# Fitting a nanobody to an HMA domain

A small alanine near the end of a target helix is the most distinctive residue of this site: the starting nanobody both packs against it and hydrogen-bonds to its backbone. The target is an HMA domain-containing protein from Campylobacterota. All structures and binding effects described here are computed predictions, not laboratory measurements.

Target sequence: MQKNVSKTNNGVKISFLGEVQKQNIVQMVQNCATGECECMSDTTKAKIREMRVEGADGNVELNLEGEVSVEEIREALSRSKVLKGE

Starting nanobody: EVQLVESGGGVVQPGGSLRLSCAASGFTFSKYAMYWYRQAAGIERELIASITTKGNTHYVDSVKGRFTISRDNSENTMYLQMNSLRAEDTGLYYCAALVLRRGPYVSVTGYWGQGTLVTVSS

Folding the sequences together gives this model.
Amino acid sequence: MQKNVSKTNNGVKISFLGEVQKQNIVQMVQNCATGECECMSDTTKAKIREMRVEGADGNVELNLEGEVSVEEIREALSRSKVLKGE
Amino acid sequence: EVQLVESGGGVVQPGGSLRLSCAASGFTFSKYAMYWYRQAAGIERELIASITTKGNTHYVDSVKGRFTISRDNSENTMYLQMNSLRAEDTGLYYCAALVLRRGPYVSVTGYWGQGTLVTVSS
């Protein structure tokens, strides 16, 4: 699975290419809504206004709106149990 | 429609206590983490406390030991018990949640209430 993190006008976009299921990305986002996501600090979560999941298996985009940096999102992705368990 | 309504703010002397409430509707409250923010005049809104669906809590250092976040899933209500209040605690207090929404795409969207004012003065 390939992950590409880029800055957008309103936040950060993560593109997941290859061996990735959309449902796994949806699950990762849902875990953040429950507060059970250990990947993001409380400070990072507080800056997110919206997370959108688009695309299909093999080509998924996660769009984050908020005052977040590419670096803090890369660090959060490196800590994600959902992505590590794939 | 998701609604968050804060209450319990008021004027209190330094060292005093207040208990804030956040009444939630329009979503399954028990499935979401909840957050308290505060905003003093001229300053950006800051996260001060959070509580997960399992009841795990986190606090910023400036309120640790003085503030206690809690939730009552049967009443769809979150609380913030504020003790040993200081002048720097003065501000507008908001509750918030990141709520799953289904539409043209799957999204998790942030919602905030209108806020309840806390003033700590002599």

Numbering runs sequentially along each chain, without an antibody scheme. The binder's CDR1 and CDR2 loops meet that alanine, target Ala33, and the residues following it, while CDR3 pairs with the target strand from Arg49 to Val53. Each trial mutates the template, meaning the best binder so far.

## The helix end and the neighbouring strand

Problem: What follows from mutating tyrosine 32 to glutamate in CDR1?

Solution: The mutation is predicted to be tolerated, and the template stays. Tyrosine rests against target Ala33, which glutamate hardly reaches, and binder Ser50 loses its hydrogen bond to target Asp42. Neither contact appears essential.

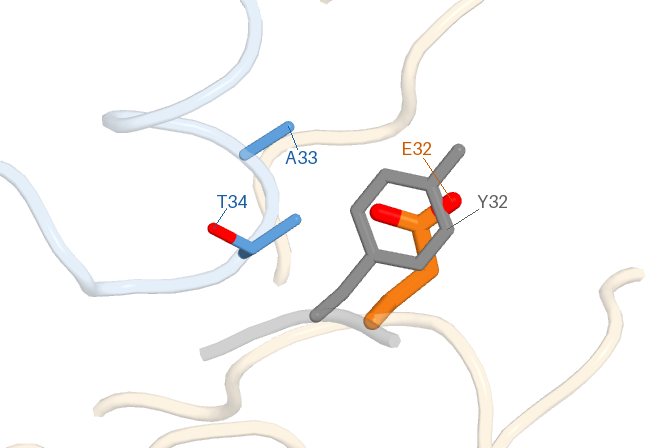
Tyrosine 32 to glutamate beside target Ala33 and Thr34, with the old side chain gray, the new one orange and target residues blue. Each close-up shows one of several predicted models, with close polar atoms joined by dashes; the text follows the consensus of the predictions, so the two can differ.

Problem: In CDR3, how does tyrosine 105 to glutamate fare?

Solution: Predicted affinity holds steady, so tyrosine remains. Its ring lies against target Arg52 and Glu54. Glutamate keeps the Glu54 contact and forms a salt bridge with target Lys22, possibly an even trade.

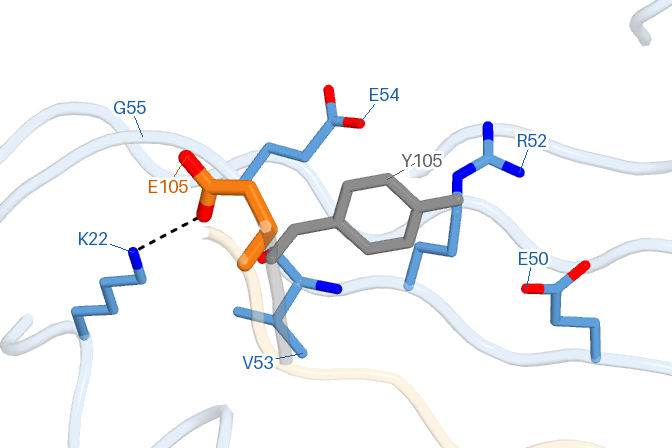
Tyrosine 105 to glutamate, with target Lys22, Arg52 and Glu54.

Problem: What is the effect of serine 107 to threonine, also in CDR3?

Solution: This variant is predicted to bind better and becomes the template. Serine touches target Glu50 and Arg52, threonine only Glu50. Binder Tyr35 gains a hydrogen bond to the backbone of target Cys32, while binder Ser50 loses its bond to target Asp42. Threonine's branched side chain favors extended backbones, so it may steady the strand pairing.

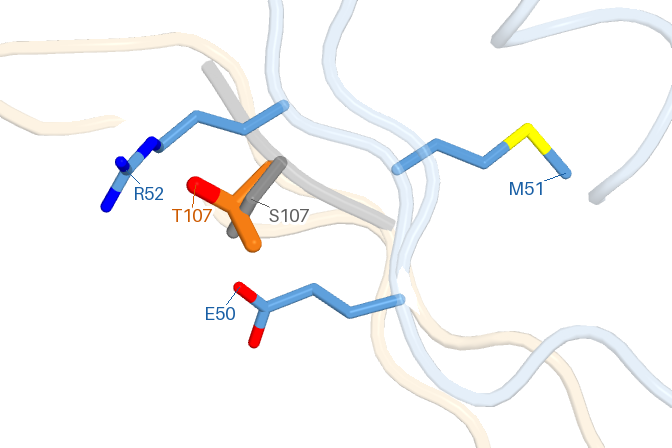
Serine 107 to threonine, opposite target Glu50, Met51 and Arg52.

Problem: How does CDR3 respond to arginine 102 to phenylalanine?

Solution: Predicted affinity falls, and arginine stays. Both side chains merely graze target Gln30, so direct contacts do not explain the result. Binder Tyr35 loses its bond to target Cys32, though that need not be the cause.

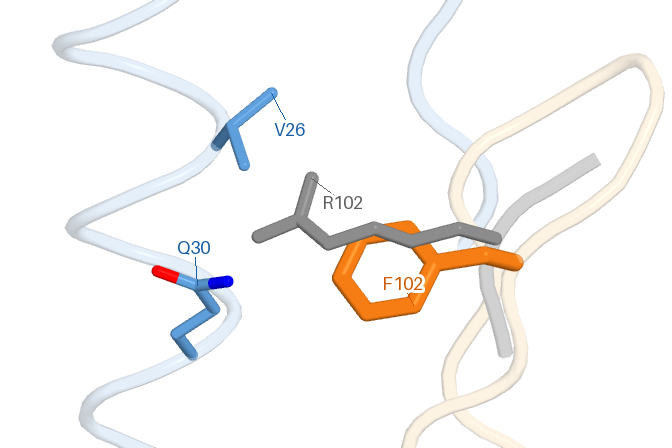
Arginine 102 to phenylalanine, with target Val26 and Gln30.

Problem: What does lysine 31 to histidine do in CDR1?

Solution: It is predicted to be neutral and is not kept. Either residue scarcely reaches target Thr34. Elsewhere, binder His58 gains contact with target Asp42 and binder Tyr35 loses its hydrogen bond.

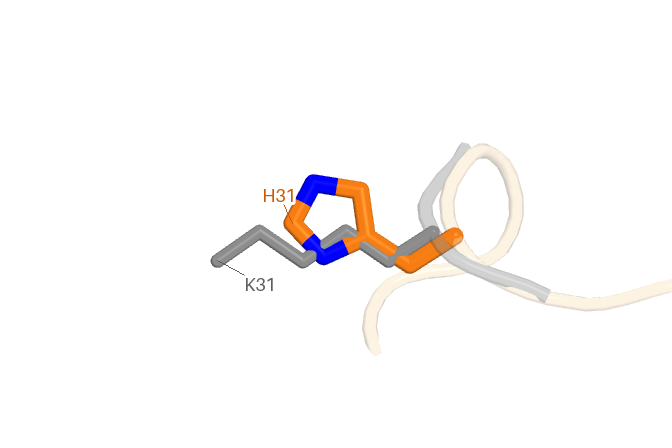
Lysine 31 to histidine, with no target residue near enough to draw.

Problem: Back in CDR3, what comes of tyrosine 105 to glutamine?

Solution: Predicted binding is about the same, leaving the template unchanged. Glutamine holds target Glu54 but releases Arg52, to which binder Thr107 shifts from target Glu50, perhaps compensating. Binder Lys54 also loses its salt bridge with target Glu36.

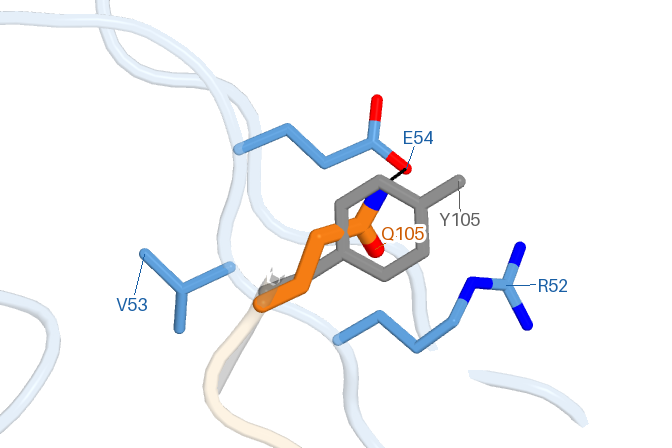
Tyrosine 105 to glutamine, beside target Arg52, Val53 and Glu54.

## Around the target helix and the Glu36 loop

Problem: What happens on changing lysine 54 to tyrosine in CDR2?

Solution: The change is predicted to be tolerated, but is not adopted. Lysine's salt bridge with target Glu36 gives way to a glancing contact. The charge pair seems to contribute little, as is common when water competes for both partners.

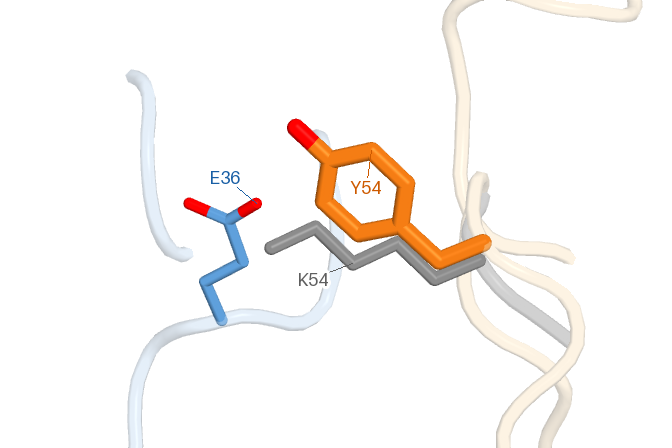
Lysine 54 to tyrosine, near target Glu36.

Problem: How does valine 108 to leucine in CDR3 compare?

Solution: Predicted affinity barely moves, and valine remains. Both residues touch target Val29 and pair with the Met51 backbone, while leucine also packs against target Cys32, Ala33 and Met51. Binder Leu47, Lys54 and His58 gain packing, but the Tyr35 hydrogen bond and Lys54 salt bridge disappear. More contact does not guarantee a better design.

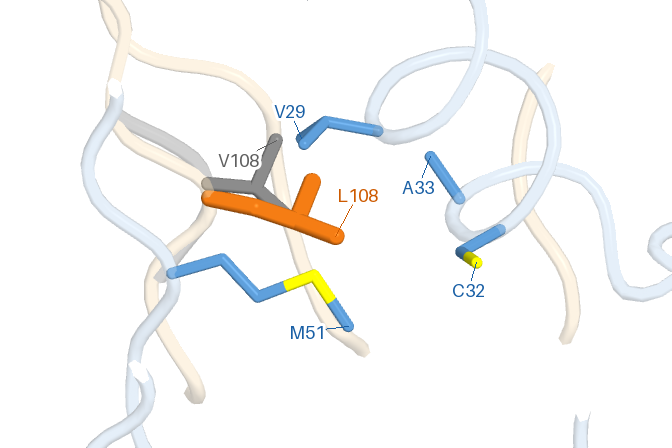
Valine 108 to leucine, among target Val29, Cys32, Ala33 and Met51.

Problem: What results from tyrosine 32 to valine in CDR1?

Solution: The variant is predicted to bind about as well as the template, which stays. Valine largely gives up the ring's contact with target Ala33, again suggesting that it is dispensable. Binder Thr107 shifts from target Glu50 to Arg52.

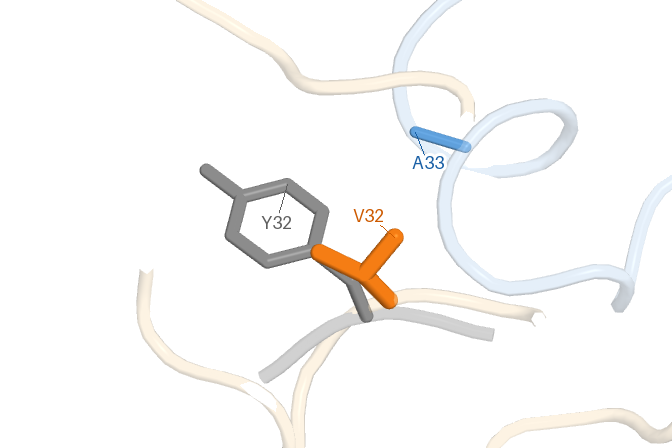
Tyrosine 32 to valine, beside target Ala33.

Problem: One position along the binder, what about alanine 33 to tyrosine?

Solution: This is predicted to be severely damaging and is rejected. Binder Ala33 shares a backbone hydrogen bond with target Ala33 and nestles against target Thr34. The variant cannot be placed reliably, so its contacts are unknown. Plausibly, backbones this close leave no room for an aromatic ring.

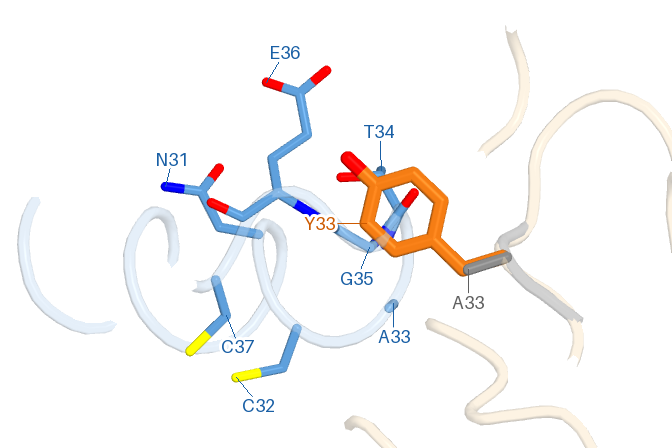
Alanine 33 to tyrosine, overlaid on the template's pose, with target residues Asn31 through Cys37.

Problem: In CDR2, what follows from lysine 54 to arginine?

Solution: Predicted affinity is essentially level, so lysine stays. Arginine preserves the charge and the salt bridge with target Glu36, and adds packing there. Binder His58 gains contact with target Asp42, while binder Tyr35 loses its hydrogen bond.

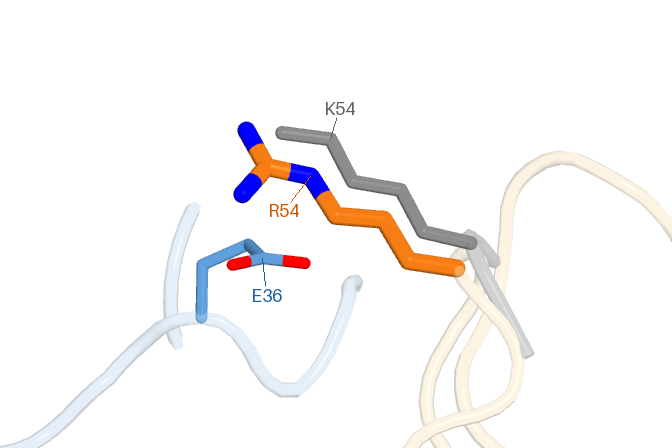
Lysine 54 to arginine, near target Glu36.

Problem: How does the adjacent mutation, threonine 53 to glutamine, fare?

Solution: It is predicted to be advantageous and joins Thr107 in the template. Glutamine retains the backbone bond and packing with target Thr34, and its longer side chain hydrogen-bonds to target Glu36, which may explain the gain. Binder Thr107 picks up target Arg52, although binder Ala33 loses its packing with target Thr34 and binder Tyr35 its hydrogen bond.

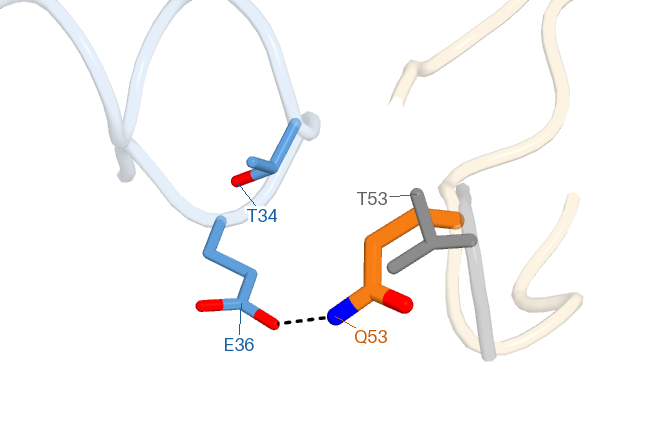
Threonine 53 to glutamine, with target Thr34 and Glu36.

## CDR3 along the target strand

Problem: What is the effect of tyrosine 105 to leucine?

Solution: Leucine is predicted to be tolerated and is not carried forward. It keeps the contact with target Glu54 and loses Arg52. Acidic, polar and aliphatic replacements all perform similarly, so the ring appears unnecessary.

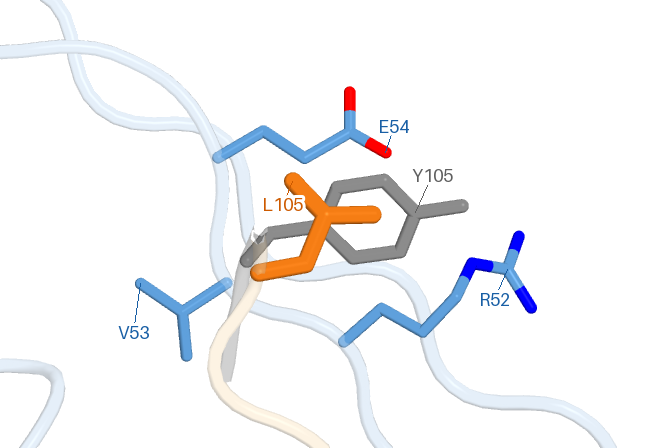
Tyrosine 105 to leucine, beside target Arg52, Val53 and Glu54.

Problem: What comes of threonine 109 to tyrosine?

Solution: Predicted affinity falls sharply, and threonine stays. Threonine only brushes target Arg49 and Glu50. Tyrosine lies against Glu50, while binder Thr107 loses target Arg52. These small shifts hardly explain so large a drop, but threonine's branching may support the strand's shape.

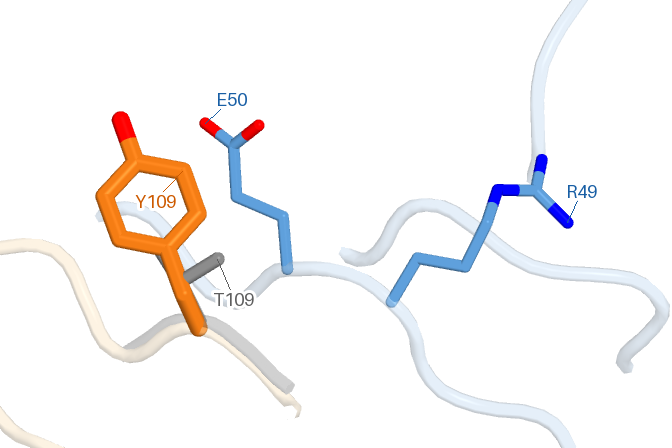
Threonine 109 to tyrosine, opposite target Arg49 and Glu50.

Problem: What comes of glycine 110 to histidine?

Solution: Predicted affinity rises sharply, and His110 enters the template. Glycine offers only a backbone hydrogen bond to target Arg49. Histidine keeps it, packs against target Ala46 and Arg49, and hydrogen-bonds to the backbone of target Ile48. The ring apparently fills vacant space while satisfying a polar group.

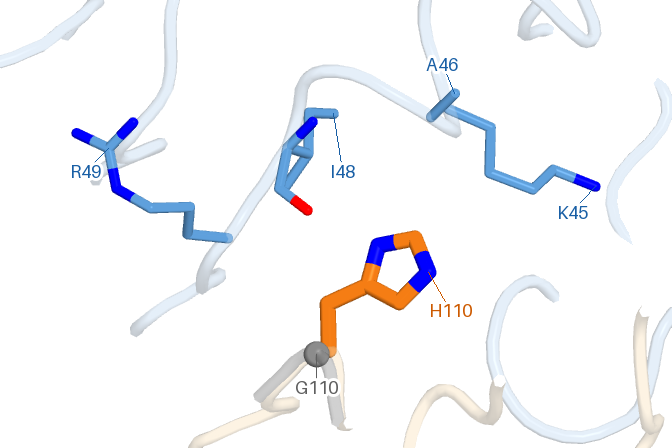
Glycine 110 to histidine, among target Lys45, Ala46, Ile48 and Arg49.

## Beside target Ala33 and Thr34

Problem: How does leucine 98 to aspartate in CDR3 turn out?

Solution: The variant is predicted to bind worse and is set aside. Both residues touch target Ala33, as binder Val108 now does, and aspartate adds a salt bridge with target Lys45. However, binder His110 loses its packing with target Ala46 and its bond to target Ile48. Those losses, and perhaps the cost of stripping water from a charge, may outweigh the bridge.

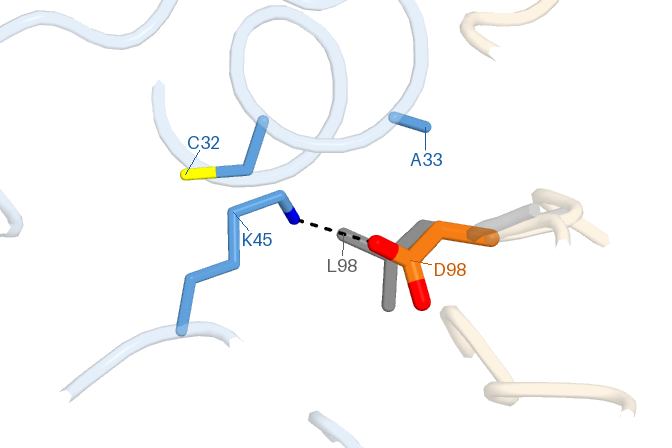
Leucine 98 to aspartate, with target Cys32, Ala33 and Lys45.

Problem: In CDR1, what does lysine 31 to glutamine do?

Solution: Predicted binding hardly changes, and lysine remains. Both residues only skim target Thr34, so this position probably lies at the margin of the interface.

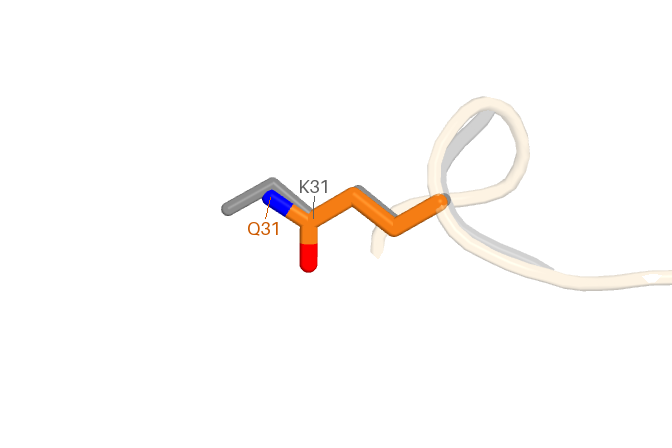
Lysine 31 to glutamine, with no target residue within drawing distance.

Problem: What happens with tyrosine 32 to phenylalanine?

Solution: The mutation is predicted to be tolerated, and the template stands. Either ring rests against target Ala33, suggesting that the hydroxyl adds little.

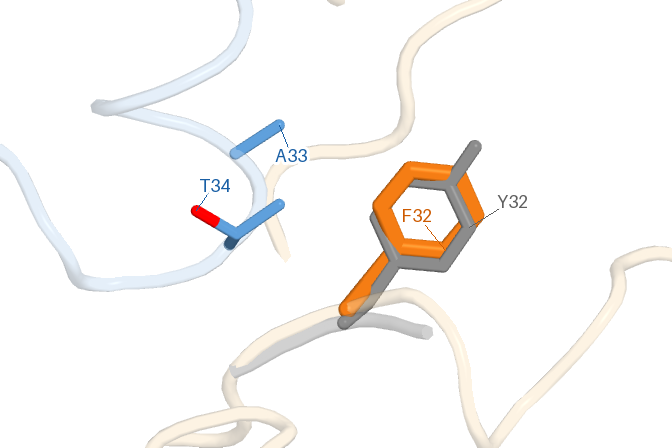
Tyrosine 32 to phenylalanine, beside target Ala33 and Thr34.

## The whole interface

The best design combines serine 107 to threonine, threonine 53 to glutamine and glycine 110 to histidine. It is predicted to bind far better than the start, with a confidently modelled interface.

Final nanobody: EVQLVESGGGVVQPGGSLRLSCAASGFTFSKYAMYWYRQAAGIERELIASITQKGNTHYVDSVKGRFTISRDNSENTMYLQMNSLRAEDTGLYYCAALVLRRGPYVTVTHYWGQGTLVTVSS

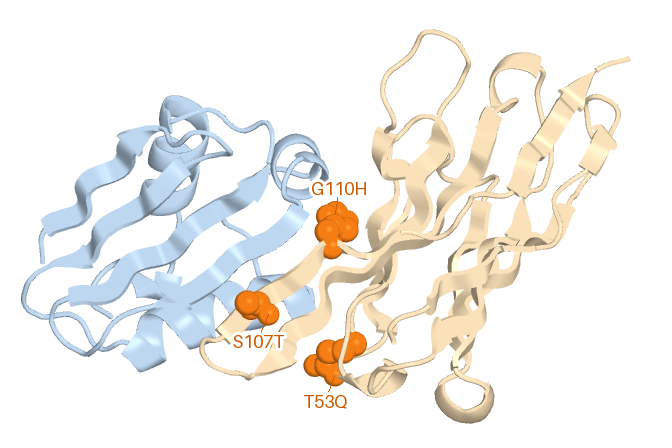
The final complex, with the target pale blue, the binder pale orange and side chains that differ from the start as orange spheres.

The predictions favor a CDR3 that pairs with the target strand, with backbone bonds from binder Val106, Val108 and His110 to target Val53, Met51 and Arg49, respectively. The two valines also supply hydrophobic packing against target Val26 and Val29, and leucine serves equally at 108. Histidine at 110, which both packs and hydrogen-bonds, gives the largest predicted gain. Threonine suits binder positions 107 and 109, which in the final model touch target Arg52 and hydrogen-bond to target Glu50, respectively.

At the helix end, the predictions favor a small residue at binder position 33, nonpolar leucine at 98 and glutamine at 53. Gln53 holds target Thr34, although its bond to target Glu36 is absent from the final model. Binder positions 31, 32, 54 and 105 accept every replacement tried. The mutations to avoid are tyrosine at binder position 33 or 109, both predicted to be very costly, followed by aspartate at 98 and phenylalanine at 102.